# Mutational analysis of a nanobody against an Alicyclobacillus helix-turn-helix protein

The target is a helix-turn-helix protein from Alicyclobacillus: MKLSLNVPVVKQFMQKKGWNERDLARHMGISYTTVYRAMRGQRGVGGLFVKKLMCVVGGDLALDDVVIDVTLLPGGNEIQDKG

The starting nanobody, numbered sequentially rather than by an antibody scheme, is: QVQLQESGGGLVQAGGSLRLSCAVSGITISSASMYWYRQAPGKQRELVAIIFKSGNIMYADSAKGRFTISRDNTKNTVYLQMDNLKPEDTAVYYCNAIRNFREYWGQGTQVTVSS

Predicted structure:
């Protein structure tokens, strides 16, 4: 299992809190650079990152709301738009 | 297997209302977080509303006060009630589900709001 952030969901949580990415990093107790890269898909997210994120959001969001397994193909209809 | 089928789109005058439906098969929606996205021509797909499996709800700023997401677990169906529609709401609306770390997408339904 390789995990990435469900970025739209994390962004909505941050907007509801009035937080920027530095605020999220501060509340998670991790570096801004780690949050910056995870929010842009420039890194996968490890178990420690996920644990710290859930400490911040776990009252409002479940684990599978905030991460997606990138080794799984999307189900249902194709989401790619060929334009 | 898992299928999400949107319906209820169409042509409506500005100020009007539409109710979109997303009928789901292959998973139970009470065990999934359900999303509405929309995509206007030439624009990136954007989040509209979420109903989490917990029952908690979030709206994008563009939807607040005008749109209402809900679900009927008996019918395994998610709804988006859209009121006071504006031409800028014109888009293809997509139903999306996340369950057990996997995404599922519907094919979309067209909403066109004329002035």

All structures and binding outcomes described here are computed, and none comes from an experiment.

## Step 1: S33->N, F101->K and R102->S

S33->N, F101->K and R102->S are evaluated together, and their predicted effect on binding is strongly unfavorable. In the parent sequence, meaning the best design so far, CDR1 residue S33 hydrogen-bonds to target D65. In CDR3, F101 rests against target L63, D64 and V67 and pairs backbones with D69, while binder R102 contacts target L72 and L73. The variant cannot be placed reliably, so no single mutation can be blamed. The parent is kept.

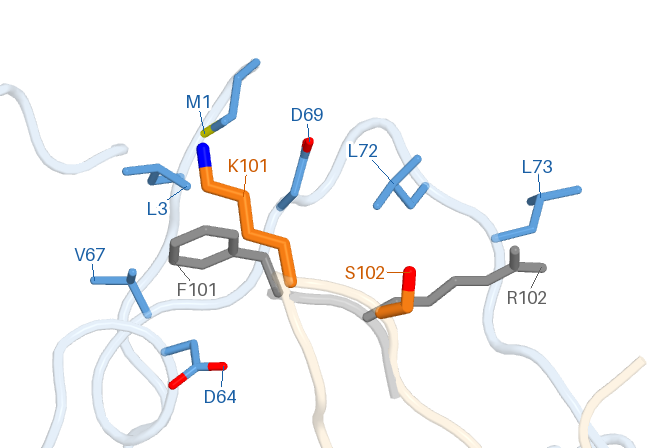
F101->K and R102->S are overlaid on the parent pose near target D64, V67, D69 and L72, with old side chains gray, new ones orange and target residues blue. The close-ups each come from a single predicted structure, whose polar contacts are dashed; some don't hold up in repeat predictions, and the text doesn't count them.

## Step 2: I57->E

With I57->E in place, predicted binding is weaker than for the parent sequence. I57, in CDR2, has no persistent contact with the target, and the variant's pose is uncertain. The contacts do not explain the loss, and isoleucine stays.

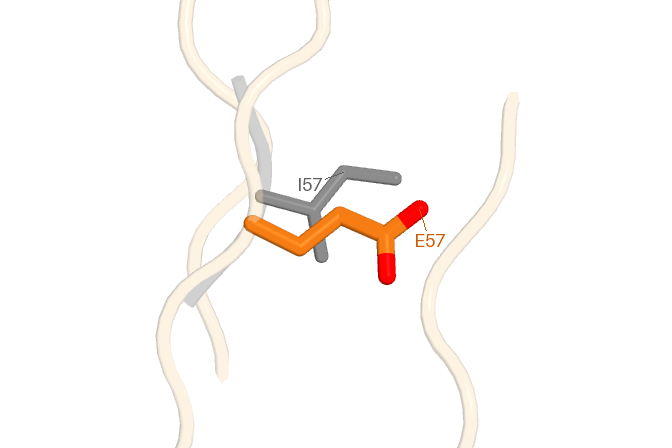
I57->E is shown, with no target residue near enough to draw.

## Step 3: R102->Y and Y104->L

For R102->Y with Y104->L, computed affinity is diminished, and the parent is retained. Binder R102 lies against target L72 and hydrogen-bonds to the L73 backbone, while binder Y104 covers target G75. The replacements may fit this target loop less well, but there is no dependable pose to confirm it.

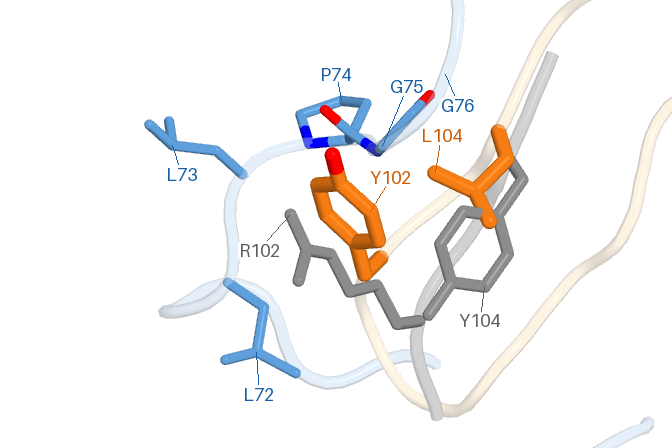
R102->Y and Y104->L are overlaid on the parent pose beside target L72 through G76.

## Step 4: S33->R, N100->H and Y104->Q

Upon S33->R, N100->H and Y104->Q, the complex is predicted to form less readily. In the parent, S33 bonds to target D65, CDR3 residue N100 grazes target D64 and L72, and Y104 meets target G75. Arginine could complement the nearby aspartates but may be too large for the site. The variant's placement is unresolved, and all three mutations are dropped.

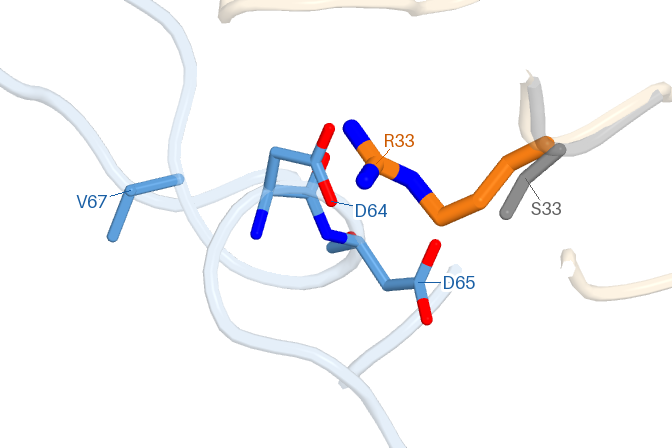
S33->R is overlaid on the parent pose near target D64, D65 and V67.

## Step 5: R99->D, E103->Q and Y104->V

The CDR3 mutations R99->D, E103->Q and Y104->V are expected to leave the nanobody better able to bind, and this variant becomes the parent sequence. Binder position 99 loses a marginal contact with target D64, and position 104 leaves target G75. Binder Q103 still lies against target I68 but lacks the glutamate's backbone bond to G75.

The pose also shifts. Binder Y35 moves its hydrogen bond from target N6 to D65, and binder I50 reaches target V9, while binder F52 and I98 lose target V9 and I68, respectively. Since the mutated residues gain no contacts, the benefit may come from this repositioning, though it cannot be assigned to one mutation.

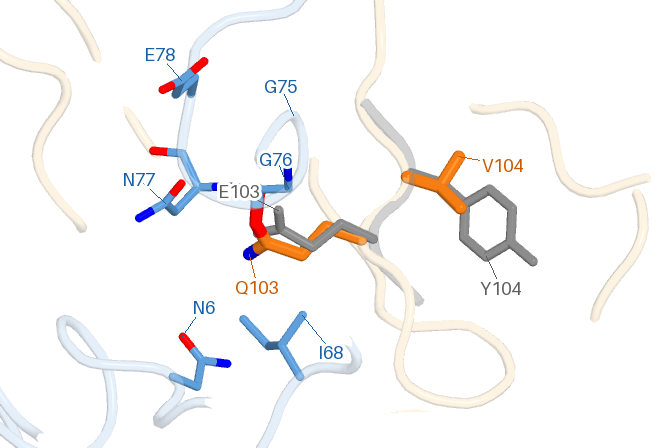
E103->Q and Y104->V are shown with target N6, I68 and G75 through E78.

## Step 6: F52->Y, F101->Y and R102->P

F52->Y, F101->Y and R102->P are assessed together, and the prediction is strongly unfavorable. CDR2 residue F52 lies against target L61 and D65, binder F101 nestles among target M1, L63, D64 and V67 through D69, and binder R102 meets target L72. Added hydroxyls can be costly to bury, and proline could distort the neighboring backbone pairing with target D69. Without a reliable pose these remain conjectures, and the parent is unchanged.

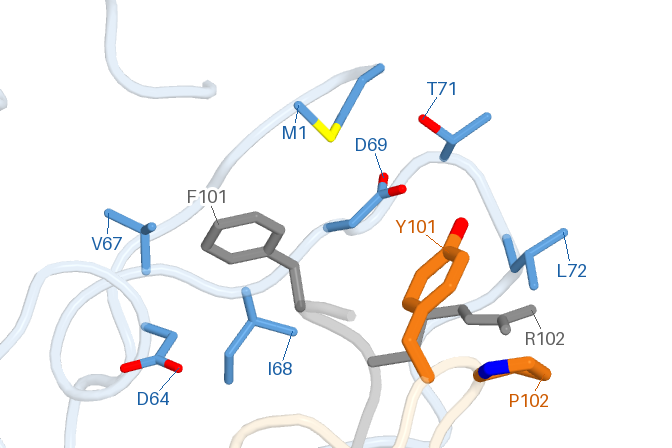
F101->Y and R102->P are overlaid on the parent pose near target M1, D64, V67, D69 and L72.

## Step 7: S33->N, S54->A and Y59->R

With S33->N, S54->A and Y59->R in place, modelled binding is weaker, and the set is discarded. Binder N33 only brushes target D65, where serine makes a hydrogen bond. In CDR2, R59 loses the backbone bond to target Q12, and position 54 has no stable contact before or after. The pose shifts, separating binder I50 from target V9 and binder F52 from target D65. Either lost bond could contribute.

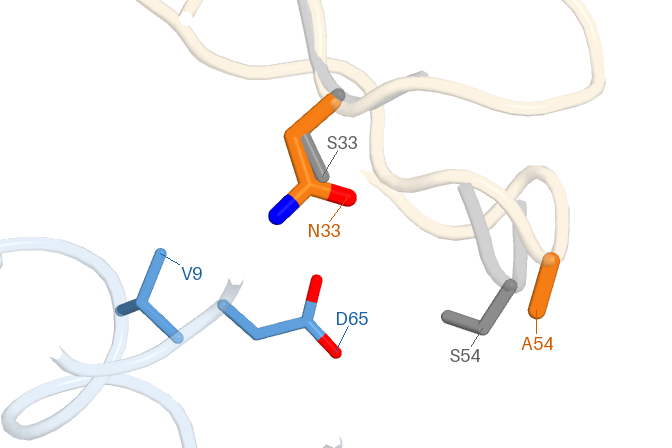
S33->N and S54->A are shown near target V9 and D65, with the parent overlaid on the new pose.

## Step 8: F52->V

For F52->V, predicted affinity is improved over the parent sequence, and the mutation is carried forward. Valine keeps the contact with target L61 and gives up that with D65. Binder L47, I50 and K53 gain contacts with target V9, Q12 and A62, respectively. A smaller hydrophobic side chain plausibly lets the surrounding surface settle closer.

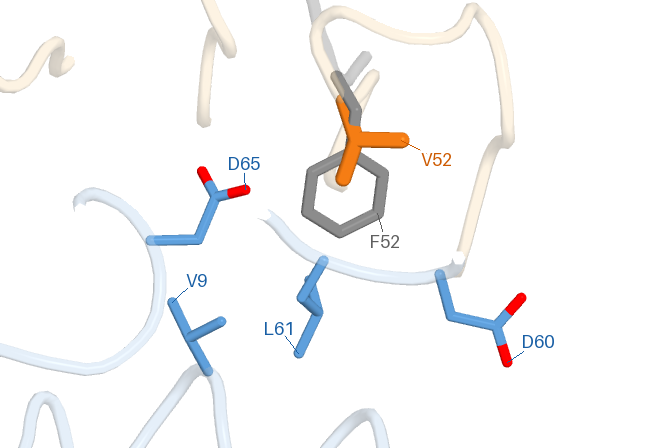
F52->V is shown with target V9, D60, L61 and D65.

## Step 9: S31->T and S54->N

Upon S31->T and S54->N, the complex is predicted to form much more readily, and both mutations enter the parent sequence. CDR1 position 31 makes no lasting contact as either residue. Binder S54 only skims target G59, whereas N54 hydrogen-bonds to its backbone. The longer reach of the amide toward this loop is the likelier explanation, although neither mutation is tested alone.

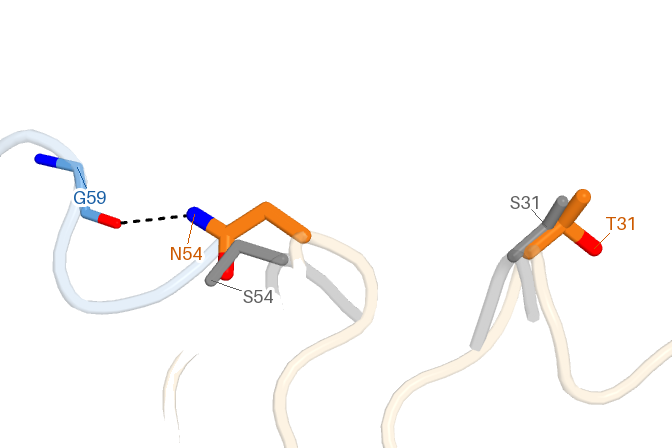
S54->N and S31->T are shown with target G59.

## Step 10: T28->S, V52->F and Q103->E

T28->S, V52->F and Q103->E are expected to leave the nanobody far less able to bind, and none is adopted. T28, in CDR1, has no regular target partner, while binder V52 and Q103 contact target L61 and I68, respectively. No trustworthy pose emerges. A penalty for restoring phenylalanine would agree with step 8, but the other mutations may also matter.

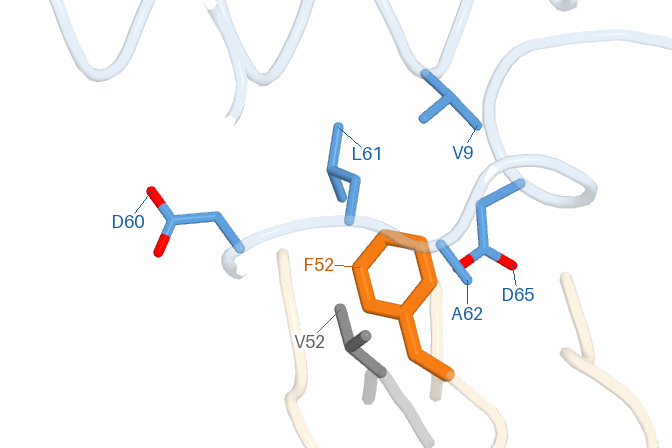
V52->F is shown with target V9, D60, L61, A62 and D65.

## Step 11: Y35->H and F101->G

Y35->H and F101->G are evaluated as a pair, and the computed effect is strongly unfavorable. CDR1 residue Y35 touches target V9 and bonds to D65, a span that the shorter histidine may not cover. Glycine removes the binder ring lying against target L63, D64 and V67 and may loosen CDR3. The variant has no well-defined pose, and the parent stands.

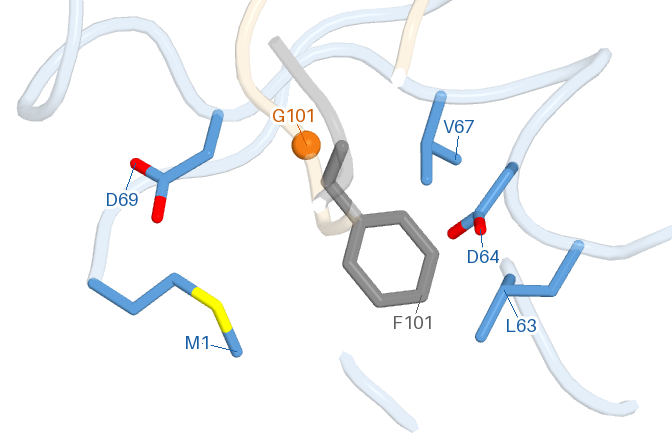
F101->G is shown with target M1, L63, D64, V67 and D69.

## Step 12: N54->K and Y59->W

With N54->K and Y59->W in place, predicted binding is weaker, so the parent is kept. Binder K54 bonds to the backbone of target G58 instead of G59 and lies along L61 and A62. Binder W59 preserves the backbone bond to target Q12. However, binder V52 and M58 lose target L61 and D60, respectively, which may outweigh the new contacts.

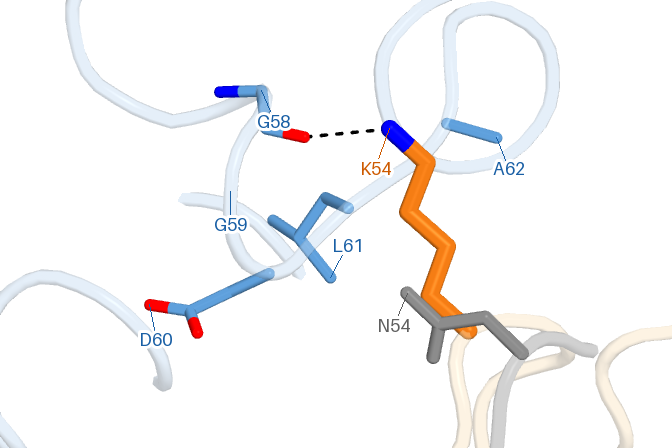
N54->K is shown with target G58 through A62.

## Step 13: N54->K

For N54->K alone, computed affinity is greatly diminished, and asparagine stays. Lysine loses the bond to target G59 and merely grazes G58. Binder V52, K53 and M58 also part from target L61, A62 and D60, respectively, suggesting a looser hold on the whole loop. The milder loss in step 12 suggests that binder W59 partly offsets lysine, although its contacts do not show how.

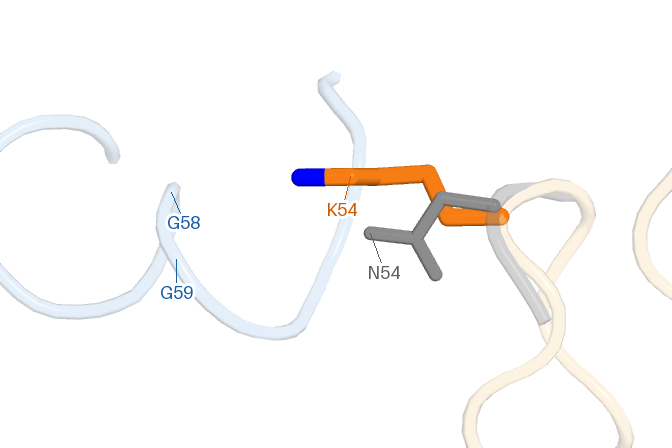
N54->K is shown with target G58 and G59.

## Step 14: I50->Y and F101->R

Upon I50->Y and F101->R, the modelled complex forms far less readily, and both are rejected. In CDR2, Y50 keeps target V9 and Q12 and adds L61, but binder V52 and M58 lose target L61 and D60, respectively. Binder R101 retains target V67 and the backbone pairing with D69, against which it also packs, yet leaves L63 and D64. Tyrosine may crowd its neighbors, and a flexible, charged arginine may be a poor substitute for the phenyl ring.

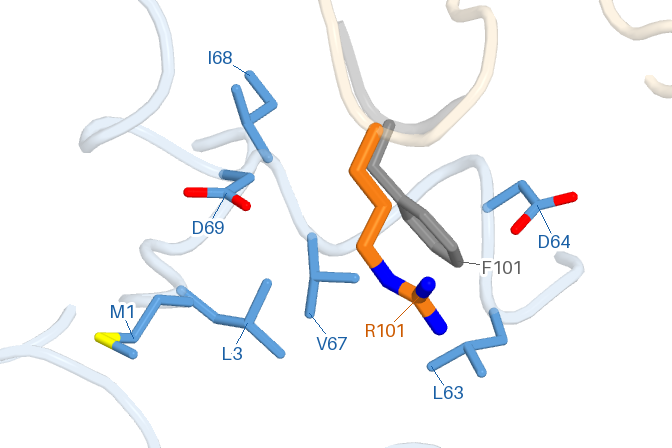
F101->R is shown near target L63, D64, V67 and D69.

## Step 15: S33->A

S33->A is expected to leave the nanobody far less able to bind, and serine is retained. Removing the hydroxyl eliminates the hydrogen bond to target D65, leaving only a glancing contact. Binder V52, K53 and M58 again lose target L61, A62 and D60, respectively. This isolated change suggests that the serine–carboxylate bond also helps seat CDR2.

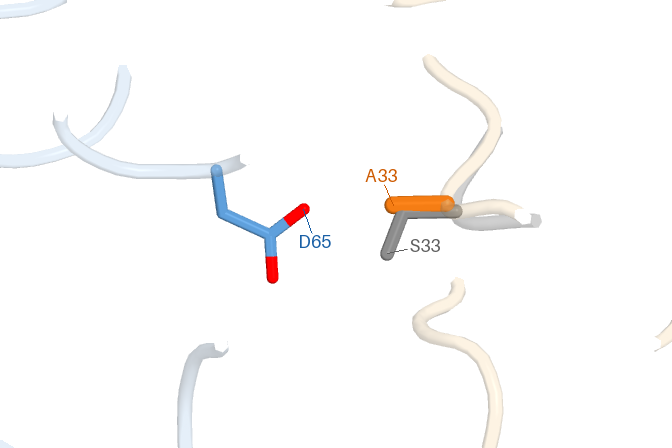
S33->A is shown with target D65.

## Step 16: N54->L

N54->L is evaluated alone, and its predicted effect is strongly unfavorable, leaving the parent in place. Leucine resembles asparagine in size, but its side chain cannot hydrogen-bond and only brushes target G59 and L61. Binder N56 gains a bond to target D60 as binder M58 leaves that residue, and the backbone bond to target Q12 passes from binder Y59 to M58. These adjustments apparently do not replace the amide.

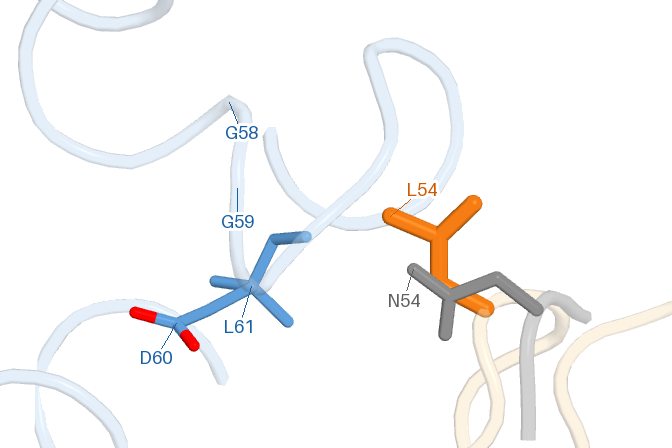
N54->L is shown with target G58 through L61.

## The resulting design and the target's preferences

The best design is the parent sequence established in step 9, which is predicted to bind far better than the starting nanobody and has a confidently modelled interface. It carries S31->T, F52->V, S54->N, R99->D, E103->Q and Y104->V.

Its sequence is: QVQLQESGGGLVQAGGSLRLSCAVSGITISTASMYWYRQAPGKQRELVAIIVKNGNIMYADSAKGRFTISRDNTKNTVYLQMDNLKPEDTAVYYCNAIDNFRQVWGQGTQVTVSS

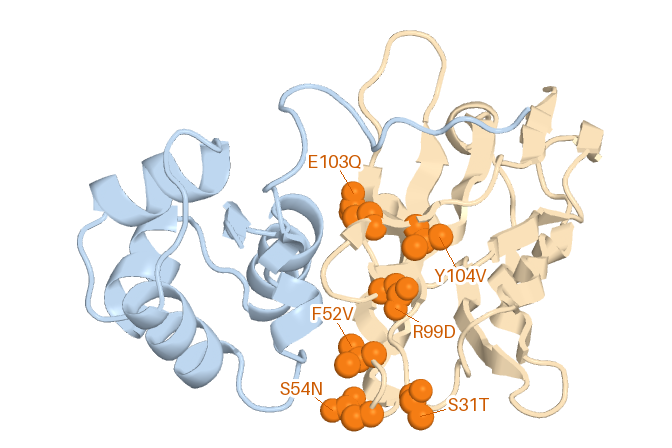
The final complex shows the target in pale blue, the binder in pale orange and side chains that differ from the start as orange spheres.

The predictions favor well-placed polar groups facing the target's G59 to D65 stretch. Binder S33 and Y35 bond to target D65, binder K53 forms a salt bridge with target D64, and binder N54 and N56 bond to the backbone of target G59. Single mutations give the clearest support to serine at 33, asparagine at 54 and compact, hydrophobic valine at 52, against target L61.

Around these, the models favor nonpolar packing. Binder Y37, L47, I50 and M58 together cover target P8, V9, Q12 and K16. Binder F101 sets its ring against target L63, D64 and V67 while pairing backbones with D69. Every variant replacing this phenylalanine fares far worse, although each carries other mutations. CDR3 contacts with target G75, by contrast, appear dispensable in the shifted pose.

In the binder, the predictions disfavor alanine at 33, phenylalanine at 52, and lysine or leucine at 54, as well as glutamate at 57, for reasons the contacts do not reveal. Combined mutations argue more tentatively against larger residues at 33 or 50 and against replacing Y35 or F101.